Side-chain swaps in a nanobody against an archaeal MarR-type protein

The starting design is a 121-residue nanobody that sits against a loop and neighboring helices of its target, an archaeal HTH marR-type domain-containing protein.

Target sequence: MLEAVIGILGRSVFPEDKLRDMVTKYKKNPEQYVRGYNLCDGEHAVIDIAKEIGVAGPTLSPILTDWKDRGIIYEVTKTGGKFYRKLYKLEEKHREQSNEDKVPKPTPTSESALAEQPEKTPSIDN

Starting nanobody: QVQLQESGGGLVQAGGSLRLSCAASGTIISTNNMGWYRQAPGKEREFVAAIGRDGYTLYADSVKGRFTISRDNAKNTVYLQMNSLKPEDTAVYYCAVSRSKYTLYEGYDYWGQGTQVTVSS

Modelled complex:
């Protein structure tokens, strides 16, 4: 209930384009931080979010503090660490860069076969 | 070709202030992301503060509220104003510049020689 009120007010103060810009600004891998933002659900500690999105904890901690101070997450009172909650969920884009840490491979791989080709996102629900 | 020269370090008592300067040559700081790092004896180098090309700032948790990063584009110089200094702030402070437009907290390519800051109790 409180979360729904925060989400409504959050969308009024921080429309989605503005919130997304604040989350992704100065990020090498912006979707990684969109995922990180969405993991701010009051249940993931900072170190758990960092592990999940693939960044070091010391890298993520000042970013979350910065987001809190700019008003796009808020601290939740819990024992065992600092926990944060997002204002509302950002739409996550499907990332096609999952092969970036491998030797450059122009040939399609299991990733390509899995992802399907250019019309990969012809909505599954249709 | 890119050269960074820090200055302004020294010895100061706890509670005191220092202002570090980082003069850059071979690059224009207004078109780059600039950062400050520090390394205490026996510890890994750690992020302190950064300023982006558009003026966006980011600070480490341990210094937020006490340190301020700024720049003077006319002098091609970045500053770190350090207030309310603590003995834990004792370290060599390094200025850095990133060729990448993406990051304020890592991925810095060019580094200065460092300036020693010592905070006595």

All structures and binding outcomes here are computed, and none is measured in an experiment. Numbering runs sequentially along each chain rather than by an antibody scheme.

In CDR2, R53 and D54 hydrogen-bond to target Y26, D54 forms a salt bridge with target K25, and Y56 spans from these loop residues to target D66 and R70 on a helix. Binder T57 and L58, with framework residues D61 and K64, also meet the helical surface. In CDR3, Y102, L104 and Y105 reach the target loop. Each design modifies the template, meaning the best design so far.

1. What does G52T/Y102F, with one swap in CDR2 and one in CDR3, do to the starting design? Prediction: The pair is predicted to weaken binding. In the template, G52 grazes target Y26, and Y102 shares a backbone hydrogen bond with target K27. The new design has no reliable pose. Threonine adds bulk and phenylalanine removes a hydroxyl, but their effects cannot be separated.

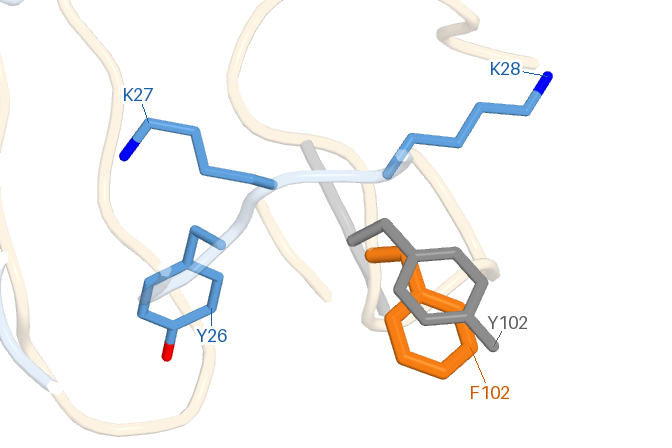
Y102F is laid onto the template's pose near target Y26, K27 and K28, with the old side chain gray, the new one orange and target residues blue. In every panel, a dashed line is a polar contact in that particular model; the text goes by what most predictions agree on, which may be fewer bonds.

2. How does Y59F in CDR2 compare with the template? Prediction: Binding is predicted to stay about the same. Either ring only brushes target P62, although the pose shifts. The hydroxyl seems to contribute little at this edge of the interface, and the template keeps Y59.

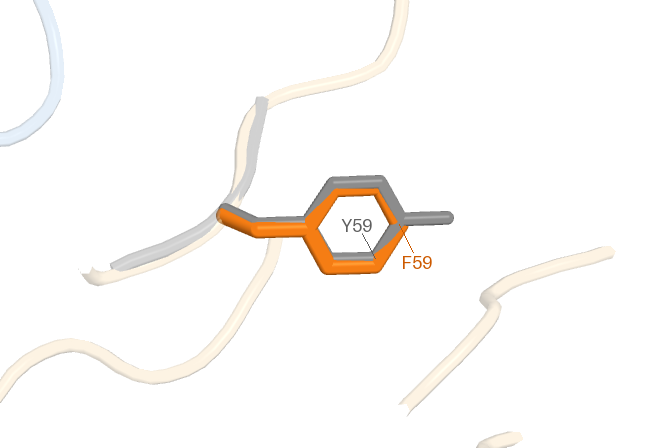
Y59F is shown with the old binder laid onto the new pose and no target residue near enough to draw.

3. What follows from T57L/T103R? Prediction: Together these swaps are predicted to destabilize the complex. Binder T57 hydrogen-bonds through its backbone to target R70, while T103 in CDR3 lightly touches target Y26. The variant cannot be placed with confidence. Arginine may be unwelcome beside the lysine-rich target loop, but leucine could equally be disturbing CDR2.

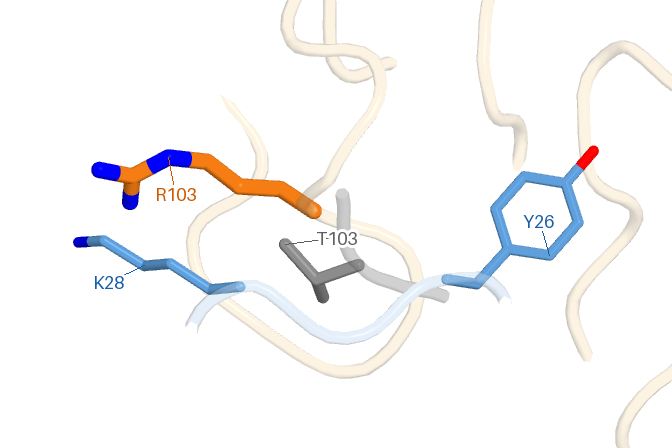
T103R is overlaid on the template's pose beside target Y26 and K28.

4. What happens when CDR3 takes Y105R? Prediction: Arginine is predicted to weaken binding. The tyrosine it replaces rests against target K27, T59 and I63 and hydrogen-bonds to target Y33. No dependable pose emerges after the swap. A long, positive side chain plausibly fits poorly between a lysine and a partly nonpolar helical surface.

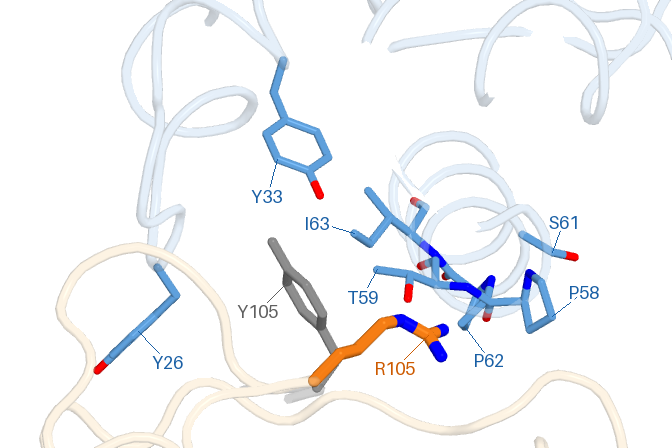
Y105R appears in the template's pose among target Y26, Y33, P58, T59, S61, P62 and I63.

5. How does the design with Y59I/Y102K fare? Prediction: The complex is predicted to be less stable. Binder Y59 has only marginal contact with target P62, whereas the backbone of Y102 bonds to target K27. The new contacts are uncertain. Repulsion between the added lysine and the target's lysines is one possibility, though the branched isoleucine in CDR2 may also matter.

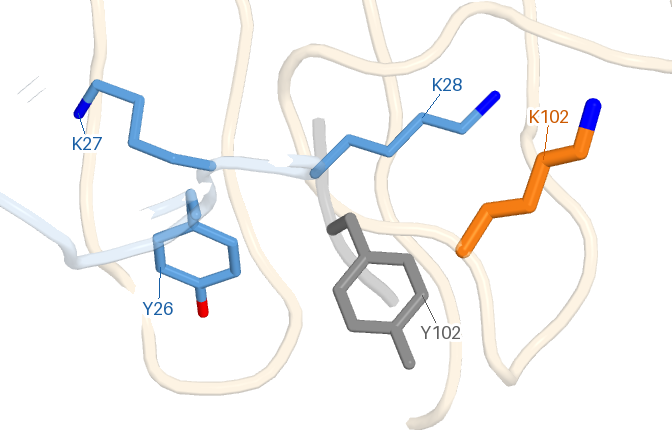
Y102K is placed on the template's pose next to target Y26, K27 and K28.

6. What is the effect of Y56F, which removes a hydroxyl from CDR2? Prediction: The swap is predicted to destabilize the complex. Binder Y56 lies against target K25, Y26 and R70 and hydrogen-bonds to D66 and R70. The variant lacks a trustworthy pose. Phenylalanine presumably gives up the hydroxyl's bonding while offering no extra surface in return.

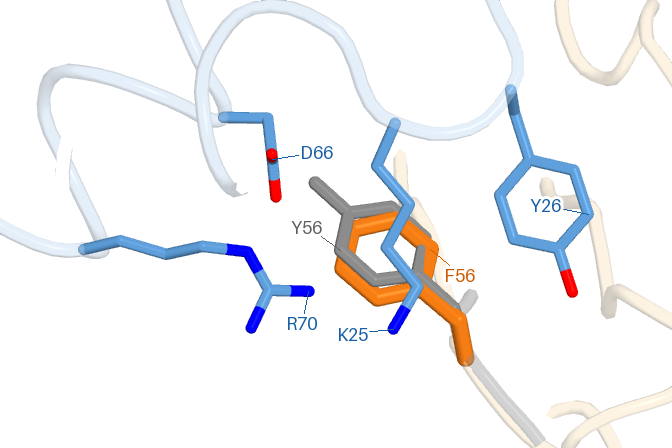
Y56F is shown with target K25, Y26, D66 and R70.

7. What does T103Y do in CDR3? Prediction: Modelled stability is essentially unchanged. Where threonine skims target Y26, tyrosine makes a backbone hydrogen bond with it and leans on target K28. The pose shifts, however, and the backbone bond between binder Y102 and target K27 disappears. Gain and loss may cancel, and the template retains T103.

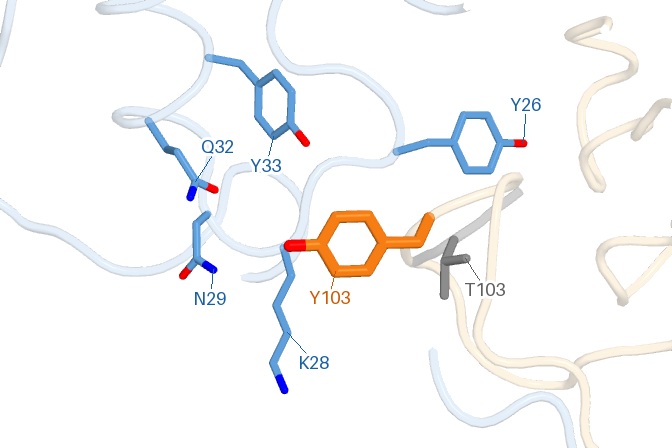
T103Y is shown near target Y26, K28, N29, Q32 and Y33, with the old binder laid onto the new pose.

8. How does the complex respond to Y102E? Prediction: Glutamate is predicted to strengthen binding, and this design becomes the template. The backbone hydrogen bond to target K27 persists, and neighboring binder T103 now settles against target K28. A smaller, polar side chain may let CDR3 fit the target loop better. The negative charge could also suit the nearby lysines, but no salt bridge appears.

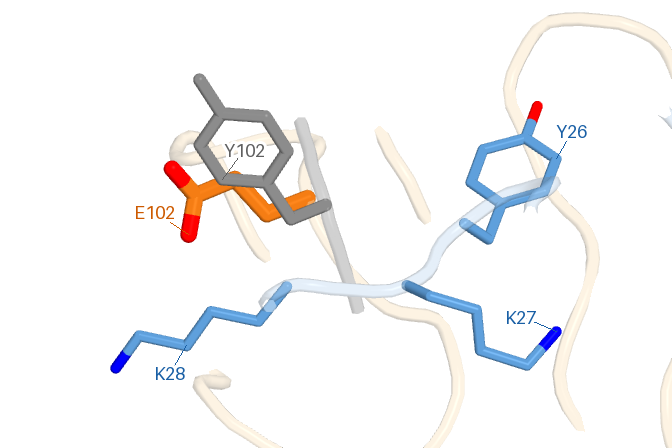
Y102E is shown beside target Y26, K27 and K28.

9. With E102 in place, what does Y56W change? Prediction: Binding is predicted to remain about level. Tryptophan keeps tyrosine's packing against target K25, Y26 and R70 and reaches target M22 in a shifted pose, but loses the hydrogen bonds to D66 and R70. The larger ring may make up for those bonds in a way phenylalanine cannot. The template keeps Y56.

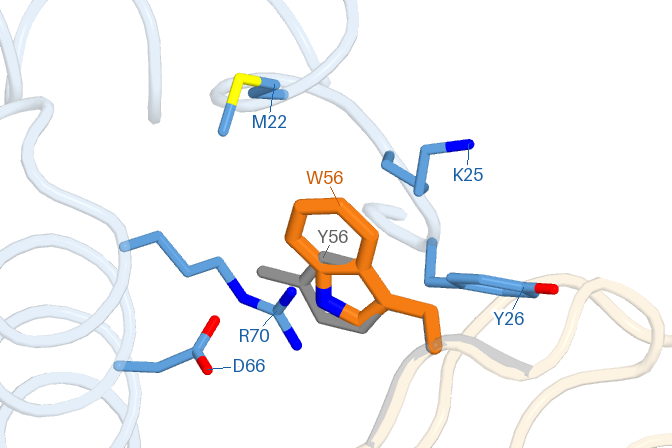
Y56W appears with target M22, K25, Y26, D66 and R70, the old binder overlaid on the new pose.

10. What about Y56A at the same position? Prediction: Alanine is predicted to weaken binding severely. No reliable pose remains, and a methyl group could hardly cover tyrosine's span from target K25 and Y26 to D66 and R70. Read with the other two swaps here, this suggests a need for an aromatic ring supported by either hydrogen bonding or extra surface.

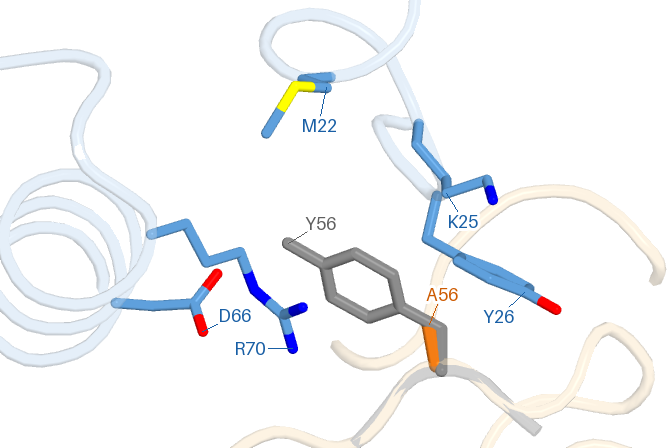
Y56A is laid onto the template's pose among target M22, K25, Y26, D66 and R70.

11. What results from Y105Q in CDR3? Prediction: This swap is predicted to stabilize the complex greatly, and it joins E102 in the template. Tyrosine hydrogen-bonds to target Y33 and contacts T59 and I63. Glutamine instead lies against target T59 and hydrogen-bonds to its backbone, while binder L58 gains contact with target P62. A slim, neutral amide may satisfy that backbone and let the nanobody seat more closely, which the longer, charged arginine may be unable to do.

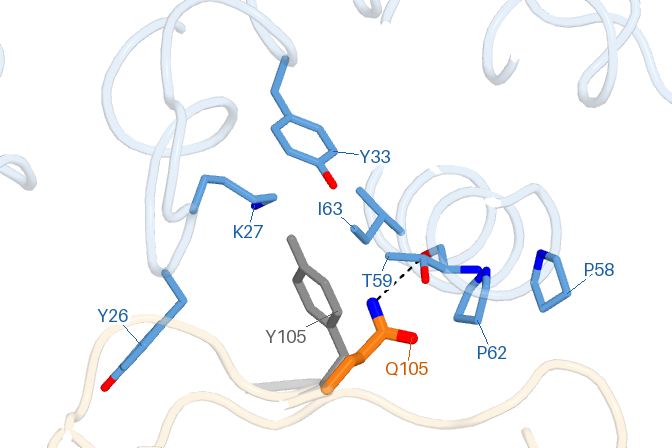
Y105Q is shown with target Y26, K27, Y33, P58, T59, P62 and I63.

12. How does L58V in CDR2 affect this template? Prediction: Much weaker binding is predicted. Leucine nestles against target P62, I63 and D66, whereas the valine design cannot be positioned reliably. Valine is also hydrophobic, but it is shorter and branches nearer the backbone, so it probably cannot fill the same patch.

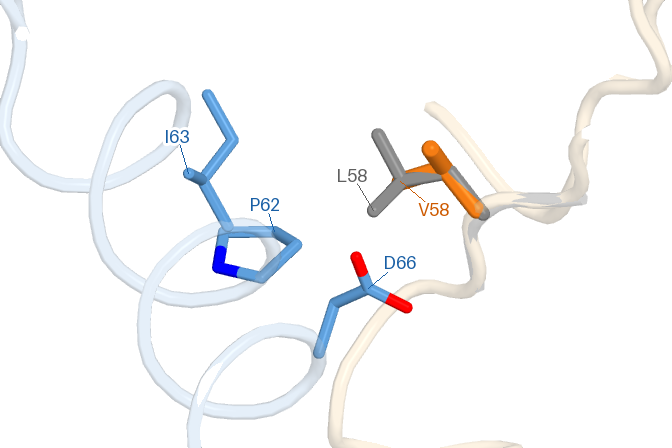
L58V is overlaid on the template's pose by target P62, I63 and D66.

13. And what does L58Y do there? Prediction: Tyrosine is predicted to destabilize the complex sharply. Leucine's fit against target P62, I63 and D66 gives way to an uncertain pose. Since both a smaller and a larger replacement fare badly, the patch appears to select for leucine's size and shape.

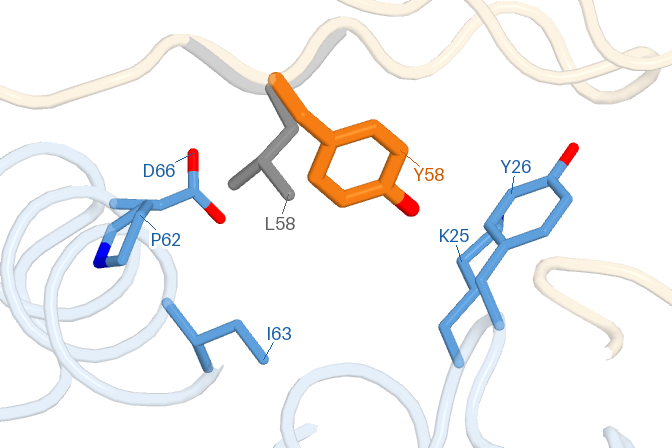
L58Y sits on the template's pose with target K25, Y26, P62, I63 and D66.

14. What is the outcome of G52D in CDR2? Prediction: The swap is predicted to weaken binding greatly. Glycine makes only glancing contact with target Y26, and the aspartate design has no convincing placement. There may be no room for a side chain, or the swap may distort the turn that presents binder R53 and D54 to the target.

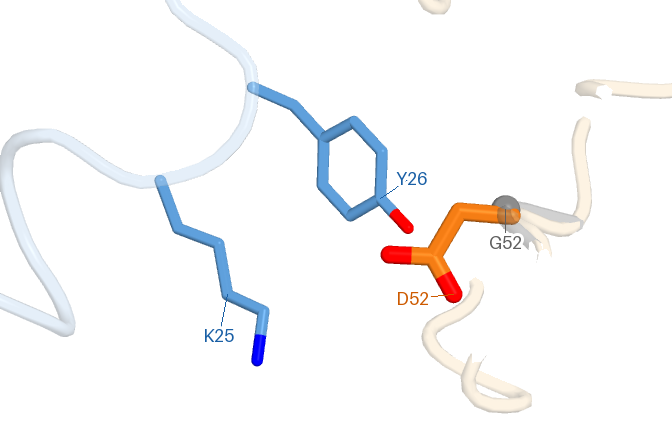
G52D is laid onto the template's pose near target K25 and Y26.

15. How does R99Q/E102N, both in CDR3, compare? Prediction: The pair is predicted to stabilize the complex, and both swaps enter the template. Binder position 99 has no lasting target contact before or after. In the outgoing template, E102 only skims target Y26, K27 and K28, while N102 packs against Y26. That contact could explain the gain, but an indirect effect of removing the arginine is also possible.

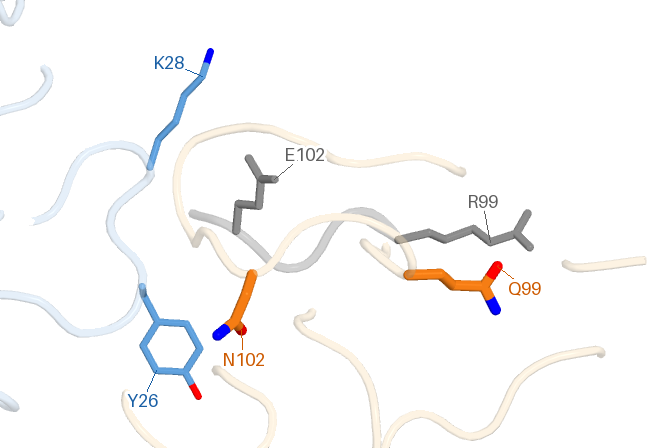
E102N and R99Q are shown with target Y26 and K28.

16. What happens with N102Y, which restores the starting residue? Prediction: Tyrosine is predicted to weaken binding. Asparagine's packing against target Y26 gives way to faint contacts with target Y26, K27, K28 and N126. The pose shifts, and binder N33 in CDR1 also loses its contact with target Y26. With Q99 held constant, this favors asparagine over tyrosine, perhaps because it fits more compactly beside the loop.

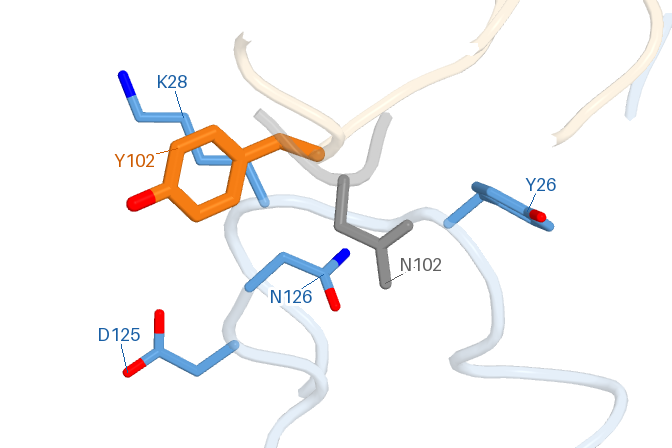
N102Y is shown with target Y26, K28, D125 and N126.

17. What does G52P do to the template? Prediction: A large loss of stability is predicted. Glycine's light touch on target Y26 is replaced by no well-defined arrangement. Proline adds bulk and restricts the backbone. Every design that replaces G52 fares worse, which suggests that glycine's small size or flexibility matters more than its direct contact.

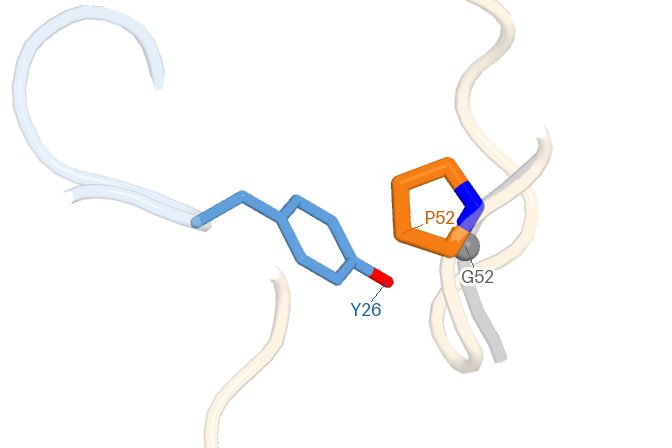
G52P is placed on the template's pose beside target Y26.

18. How does N102Y/Q105Y fare, with both starting tyrosines restored? Prediction: The two swaps are predicted to destabilize the complex greatly. Binder position 102 trades packing against target Y26 for slight contacts along the loop. Position 105 loses its bond to the target T59 backbone, instead bonding to the Y26 backbone and touching target K27, T59 and I63. The loss exceeds that of N102Y alone, again favoring Q105 despite tyrosine's broader contact.

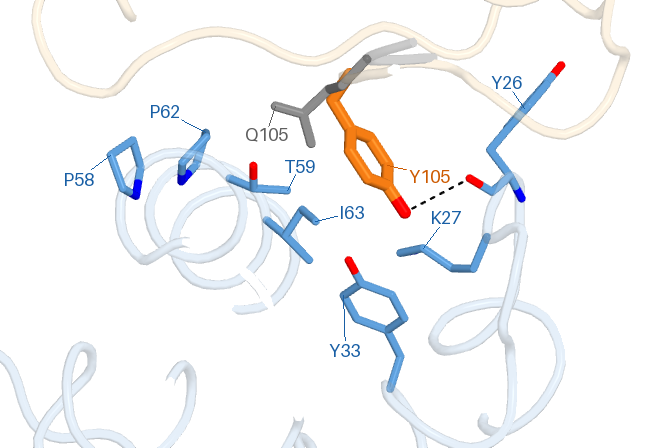
Q105Y is shown among target Y26, K27, Y33, P58, T59, P62 and I63.

The best design overall is design 15, which differs from the start by R99Q/Y102N/Y105Q. It is predicted to bind much more strongly than the starting nanobody, and its interface is modelled with confidence.

Final nanobody: QVQLQESGGGLVQAGGSLRLSCAASGTIISTNNMGWYRQAPGKEREFVAAIGRDGYTLYADSVKGRFTISRDNAKNTVYLQMNSLKPEDTAVYYCAVSQSKNTLQEGYDYWGQGTQVTVSS

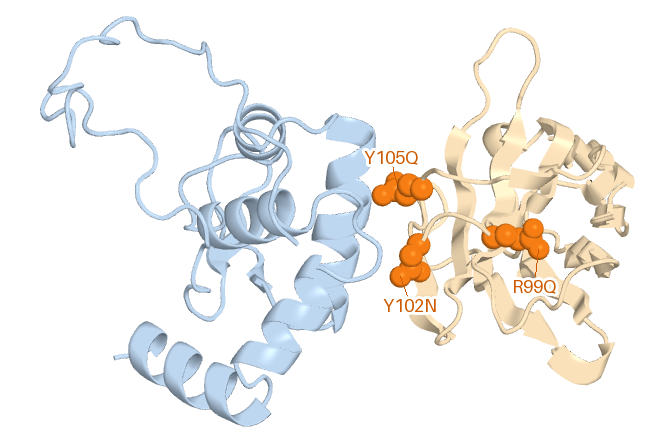
The whole final complex is shown with the target pale blue, the binder pale orange and the side chains that differ from the start as orange spheres.

Against this target, the predictions favor a binder that holds both the loop from K25 to K28 and the helical surface from T59 to R70. Target Y26 is the center of the loop contact, met by binder N33, R53, D54, N102 and L104, while D54 also pairs with target K25. On the helical side, framework D61 hydrogen-bonds to target S61 and T65, and framework K64 forms salt bridges with target D66 and D69, although no swap tests either position.

In CDR2, the predictions favor glycine at 52, leucine at 58 and tyrosine at 56, where tryptophan does about as well. In CDR3, they favor neutral amides: asparagine at 102 against target Y26, and especially glutamine at 105, bonded to the target T59 backbone. Binder Q99 is carried along with its own contribution unresolved. The predictions argue against adding a side chain at 52, trimming the tyrosine at 56, resizing the leucine at 58, or placing tyrosine at 102 or 105. Added positive charge near the target's lysine-rich loop also looks unfavorable, though only Y105R tests it alone.